Interviewer: Which surface of the target does the binder cover?

Designer: Mostly exposed strands and their adjoining loops, where charged side chains mix with hydrophobic ones. The target is an ArsA HSP20-like domain-containing protein from an unclassified Methanoregula, possibly just one domain of it. All structures and binding outcomes here come from computation, not measurement.

Interviewer: The target sequence is MTAGRPEENSTFDPPVHISYHGRECHICVDLPDTTEEQIRIDLEKTALTLSIIRDGSVDKKIIRIPGELRLFRKKVTSGVLEIVLEKPVTGG

The starting nanobody, numbered sequentially along its chain, is QVQLQESGGGLVQAGGSLRLSCAVSGIDASYWNVYWYRQAPGKQRELVAIIFRDGDIHYADSAKGRFTISRDNTKNTVYLQMDNLKPEDTAVYYCNADRPLDEYWGQGTQVTVSS

Predicted starting complex, target first:
């Protein structure tokens, strides 16, 4: 899908760590030199797209996730993006 | 069966305007992020503008203040209004619709801006 060479998606495959705590899924992504304003997260049932929006390009990483989750928060601290997803509240 | 079809390109003098359309069939474009890219001969494809499925909009620096992306949900069409065109805007313009496991591209429309 995305072509592989330096300029057309120059090996955008940041390290990702996923951990689970009760109803929450925590995803940490190493993203040096990236601000929260550049980061877009799009959720689907079994996948999340992390997009880094730059002036003339967009870098994308797809992260598989279990089940249907919703975004609880995101925050960038010292070059690490933390995404917290949670199961929807029952009764909806 | 999903199709994105660009139209509205053509030849225009510098300072002029064009409105590009990306007509979408087979999916509801309002649930997808839709991008405009352009590619000039011998150059890499570059991002021009994005309209996200939640309605947020992003412009590349080259487009800010001159181009406007918009979506008409009743026509399932995304537009790129291009004003104050310059010769360096000459390129093939492509629309792209994506979401986490799916992506579609149009075939492109040529924009040529003469001095």

How do they meet?

Designer: The binder's CDR2 lies against target R40, D42, E44 and I53. CDR1 reaches target D42, V58 and K60, while CDR3 extends from K60 to A47. Framework residues meet target D55 to V58. This design is our first reference, and any variant that improves on the reference replaces it.

Interviewer: Is complex formation favoured or disfavoured by Y35R with R99W?

Designer: Strongly disfavoured in the prediction, with no reliable pose. Binder Y35, in CDR1, rests on target V58 and K60 and hydrogen-bonds to that lysine, so arginine could bring charge repulsion. Binder R99, in CDR3, only grazes target E44 and T49. Either mutation could be responsible.

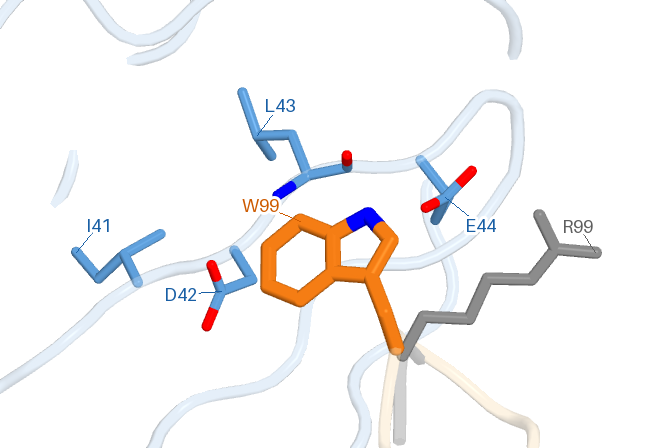
R99W overlaid on the reference pose near target D42, L43 and E44, with the old side chain gray, the new one orange and target residues blue. Throughout, dashed lines are the polar contacts of just the one model drawn; the description keeps to bonds found in a majority of the models.

Interviewer: Does the variant with I57T and L101P bind more or less avidly than the reference?

Designer: More avidly, by prediction, so it becomes the reference. Binder position 57, in CDR2, has no lasting contact either way. In CDR3, P101 gives up the leucine's contact with target A47, while neighbouring P100 leaves target D42, E44 and A47 and gains I62. Proline may reshape the loop, but the contacts don't clearly explain the gain or assign it to one mutation.

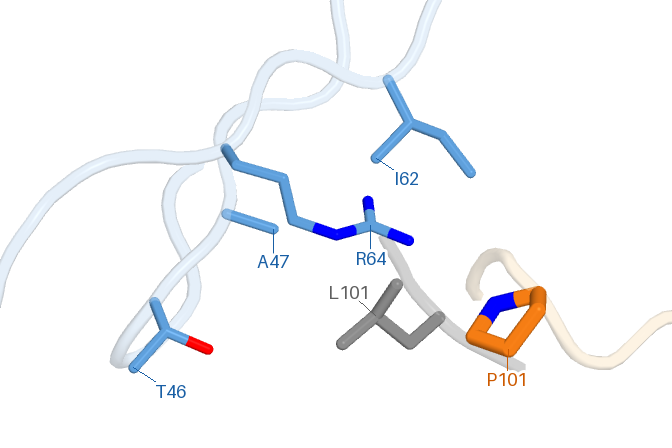
L101P beside target T46, A47, I62 and R64.

Interviewer: How do R53V and D56Y, both in CDR2, change affinity?

Designer: They lower predicted affinity sharply. Binder R53 forms salt bridges with target D42 and E44 and a hydrogen bond to the L43 backbone. Valine, short and uncharged, keeps none of these. Binder position 56 just brushes target R40 before and after, so losing the arginine is the likelier cause.

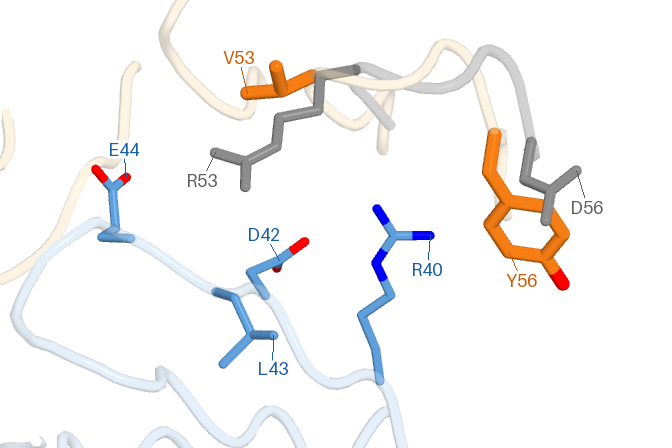
R53V and D56Y with target R40, D42, L43 and E44.

Interviewer: Categorise Y35W with P100R: affinity-enhancing, reducing or neutral?

Designer: Strongly affinity-reducing in the model, which finds no dependable pose. Tryptophan lacks the hydroxyl that binder Y35 can offer target K60, and arginine puts a charge where binder P100 rests on target T49 and I62. Either could do the damage.

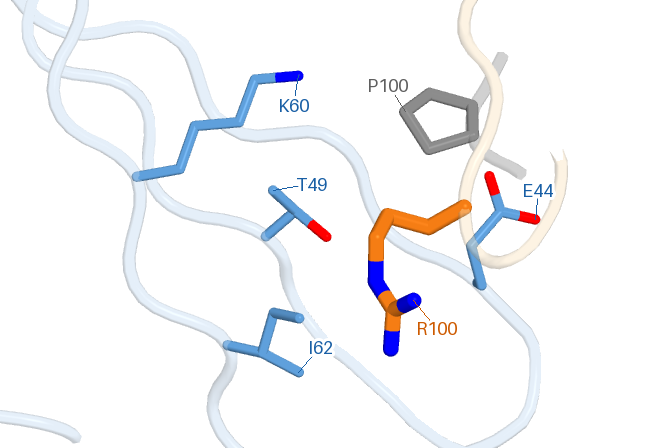
P100R near target E44, T49, K60 and I62.

Interviewer: Tell me plainly whether D56L with H58K helps or harms binding.

Designer: The pair is predicted to help, and this is the new reference. In CDR2, K58 keeps the histidine's contact with target I53 and adds a hydrogen bond to the backbone of target E37, plausibly through its longer reach. Binder L56, like the aspartate, only skims target R40. The new bond is a tempting explanation, though the mutations arrive together.

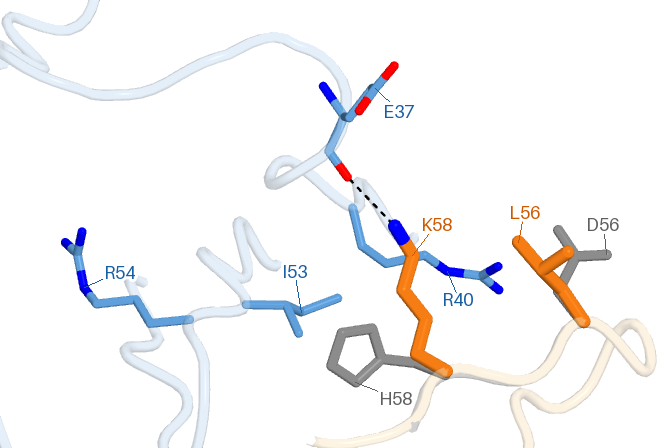
H58K and D56L with target E37, R40, I53 and R54.

Interviewer: Is K58L better, worse or the same for binding?

Designer: Much worse, as modelled. Leucine still lies against target I53, but its side chain cannot hydrogen-bond to the target's E37 backbone. A new salt bridge between binder E103 and target R5 doesn't compensate. This single mutation suggests that the lysine's charged tip matters.

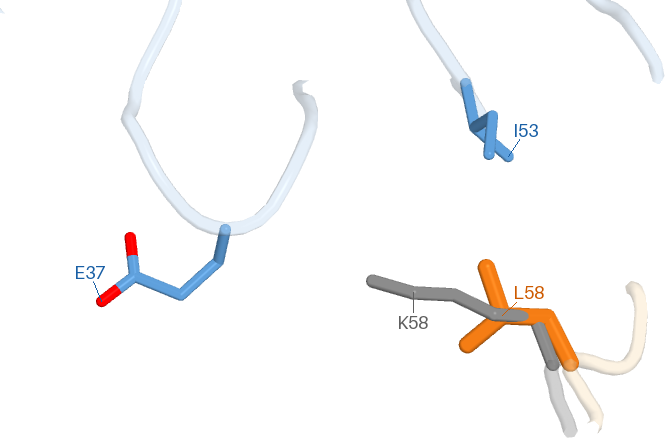
K58L beside target E37 and I53.

Interviewer: Do F52M and R53H favour complex formation?

Designer: They are predicted to disfavour it heavily, and the pose becomes uncertain. Binder F52, in CDR2, packs against target R40 and I53. Methionine replaces that flat ring with a flexible chain, while histidine at binder 53 is shorter than arginine and mostly uncharged. Both losses may count.

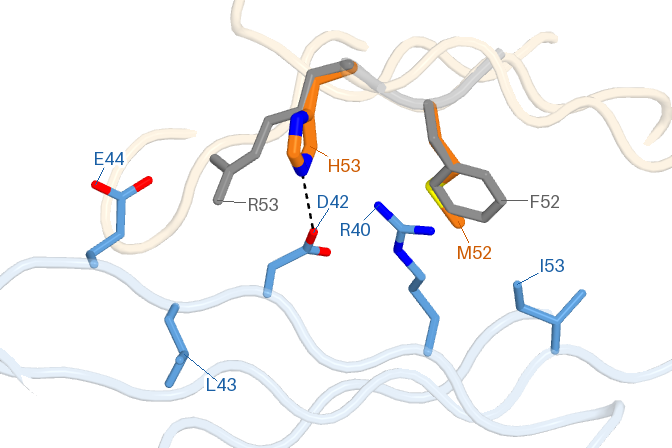
R53H and F52M with target R40, D42, L43, E44 and I53.

Interviewer: With F52Q alone, is binding more or less avid?

Designer: Far less avid in the prediction, with no trustworthy pose. Changing binder F52 is therefore enough by itself. An aromatic ring can lie against both an arginine and an isoleucine, and polar glutamine is probably a poor substitute beside target R40 and I53.

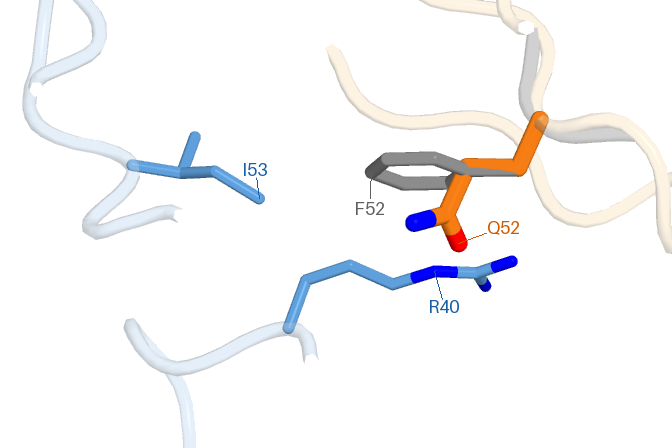
F52Q overlaid on the reference pose beside target R40 and I53.

Interviewer: What do F52G and K58R do to affinity?

Designer: Computed affinity falls steeply, and no convincing pose emerges. Glycine removes the binder's ring from target R40 and I53 altogether, which could account for the result. We can't tell whether arginine at binder 58 could maintain the bond to target E37.

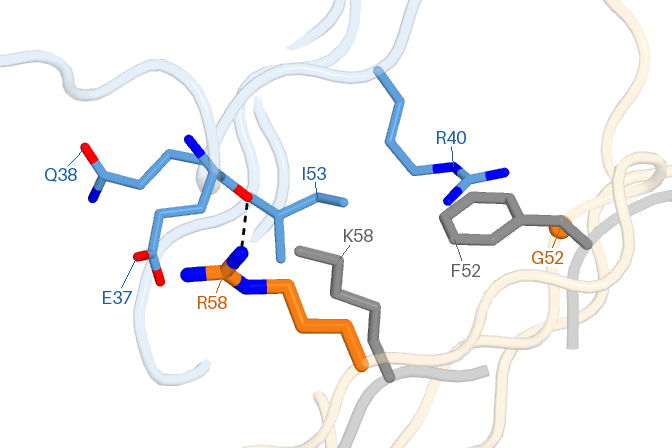
K58R and F52G with target E37, Q38, R40 and I53.

Interviewer: Which category fits D54E with R99S?

Designer: Affinity-reducing, according to the model. Binder E54, in CDR2, preserves the aspartate's salt bridge with target R40. In the current reference, binder R99 forms a salt bridge with target E44, which serine hardly reaches. Binder R53 also loses its bond to the target's L43 backbone. A weakened grip on this acidic stretch seems likely, though either mutation could contribute.

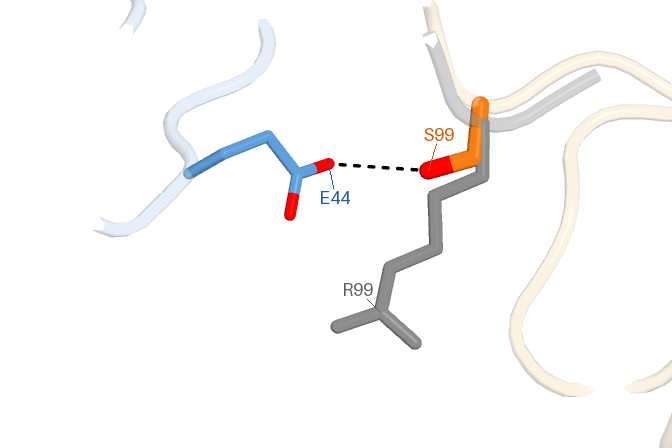
R99S beside target E44.

Interviewer: Does P100F help or harm?

Designer: It helps predicted binding and becomes the reference. Binder P100 touches target T49 and I62, whereas phenylalanine keeps I62 and trades T49 for R5, A47 and R64. The larger ring appears to span a hydrophobic patch flanked by arginines, a setting that suits aromatic side chains.

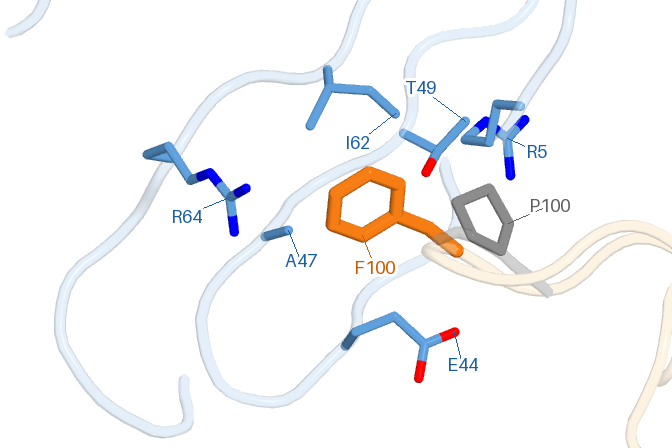
P100F among target R5, E44, A47, T49, I62 and R64.

Interviewer: Is F100Y better, worse or the same?

Designer: About the same in predicted binding, so the reference keeps F100. Tyrosine retains target A47 and I62 but loses the packing against R5 and R64. That suggests the hydrophobic contacts matter more than the arginines, and the hydroxyl brings no evident benefit.

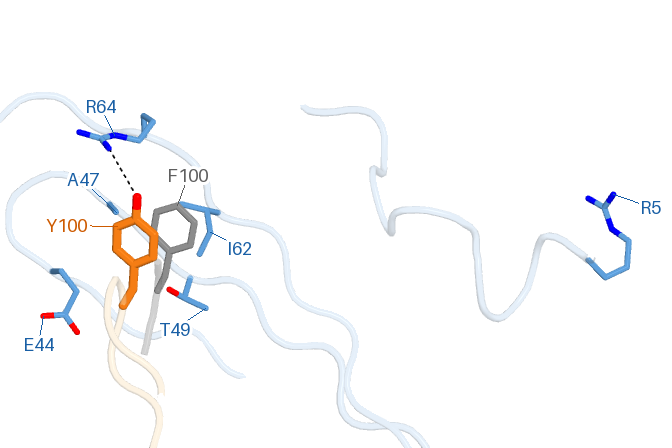
F100Y among target R5, E44, A47, T49, I62 and R64.

Interviewer: Is the complex favoured or disfavoured by F100L with E103N?

Designer: Disfavoured, the model says. Leucine keeps target I62 but shifts to T49 and K60, leaving A47 and both arginines. Binder E103, in CDR3, rests on target P6, whereas asparagine only grazes target R5 and K60. Binder Y35 and D98 now pack against that lysine, but Y35 loses its hydrogen bond to it. The missing ring may matter, though so may the missing charge.

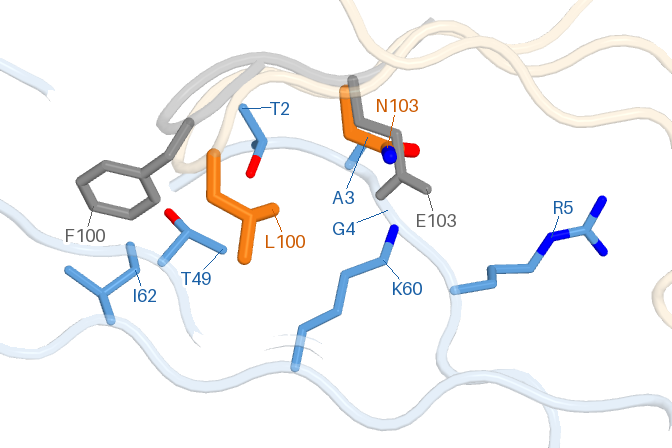
F100L and E103N near target G4, R5, T49, K60 and I62.

Interviewer: Do Y35D and D54S make binding more or less avid?

Designer: Much less avid, by prediction, and the pose is unresolved. Aspartate at binder 35 complements target K60 in charge but may be too short to replace tyrosine's hydrogen bond. Serine at binder 54 cannot form the salt bridge with target R40. The two effects can't be separated.

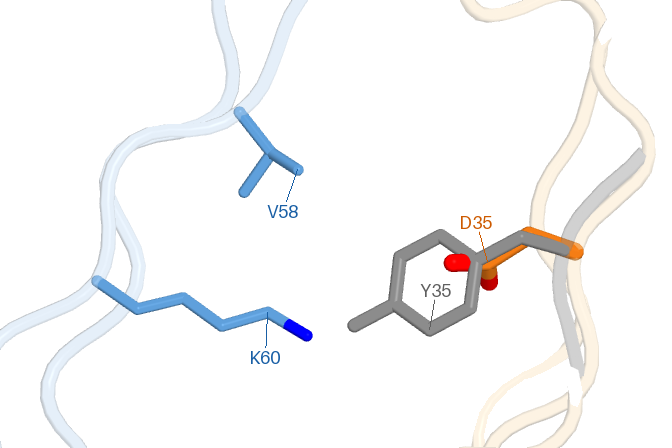
Y35D overlaid on the reference pose beside target V58 and K60.

Interviewer: How does affinity respond to F52D with D98Y?

Designer: It is predicted to drop greatly, with no credible pose. Binder D98, in CDR3, forms salt bridges with target R5 and K60, which tyrosine cannot do. Aspartate at binder 52 offers target R40 an opposite charge but no ring to cover target I53. Given F52Q, that loss alone might suffice.

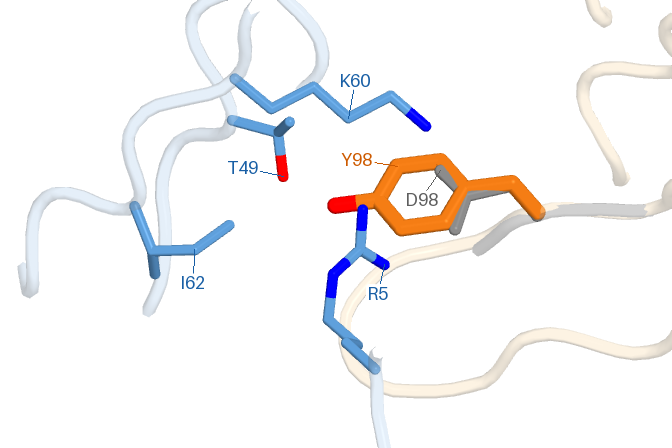
D98Y overlaid on the reference pose near target R5, T49, K60 and I62.

Interviewer: How would you categorise R53E?

Designer: Affinity-reducing in the prediction. Binder R53 sits near the like charge of target R40, and glutamate turns that into a salt bridge. But it gives up the bridges to target D42 and E44 and the bond to the L43 backbone, and places a negative charge beside D42. The arginine's network appears to outweigh its one repulsion.

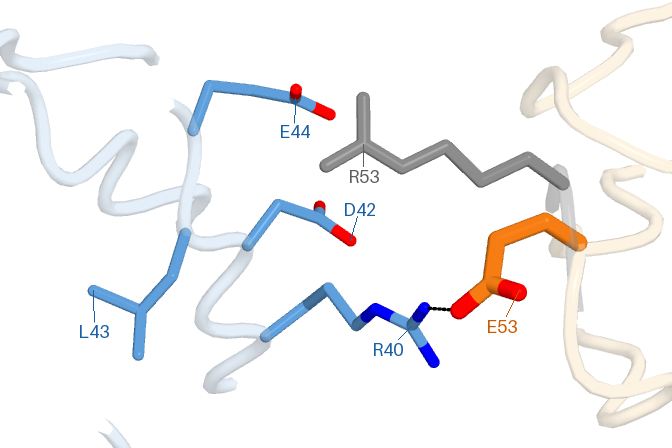
R53E with target R40, D42, L43 and E44.

Interviewer: Which design comes out best overall?

Designer: The one carrying D56L, I57T, H58K, P100F and L101P. It has a confidently modelled interface and far better predicted binding than the start.

Its sequence is QVQLQESGGGLVQAGGSLRLSCAVSGIDASYWNVYWYRQAPGKQRELVAIIFRDGLTKYADSAKGRFTISRDNTKNTVYLQMDNLKPEDTAVYYCNADRFPDEYWGQGTQVTVSS

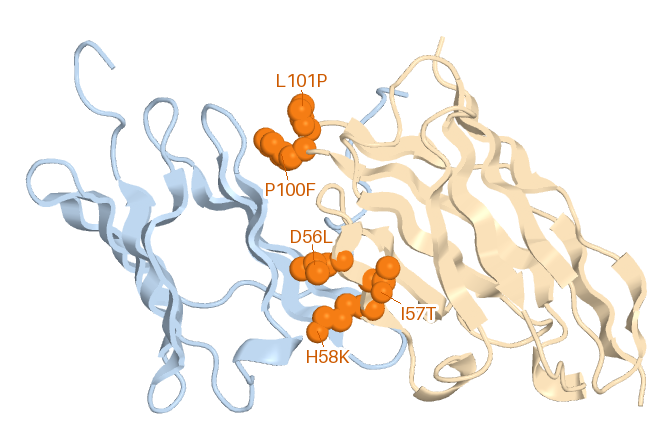
The final complex, with the target pale blue, the binder pale orange and side chains that differ from the start as orange spheres.

Interviewer: What does this target want from a binder?

Designer: The predictions favour two aromatic anchors: phenylalanine at binder 52 against target R40 and I53, and phenylalanine or tyrosine at binder 100 over target A47 and I62. They also favour arginine at binder 53 for target D42 and E44, and lysine at binder 58 for the target's E37 backbone.

Other contacts look worth keeping, though the evidence comes from paired mutations: binder Y35 and D98 at target K60, binder D54 at target R40, and binder R99 at target E44. Binder N33 bonds to target D42, and framework L47 and D61 hold the target's loop at D55 and G56, but those positions go unvaried.

The predictions argue against removing the ring at binder 52, putting a purely hydrophobic side chain at 58, or reversing the charge at 53 to gain one salt bridge at the expense of a whole network.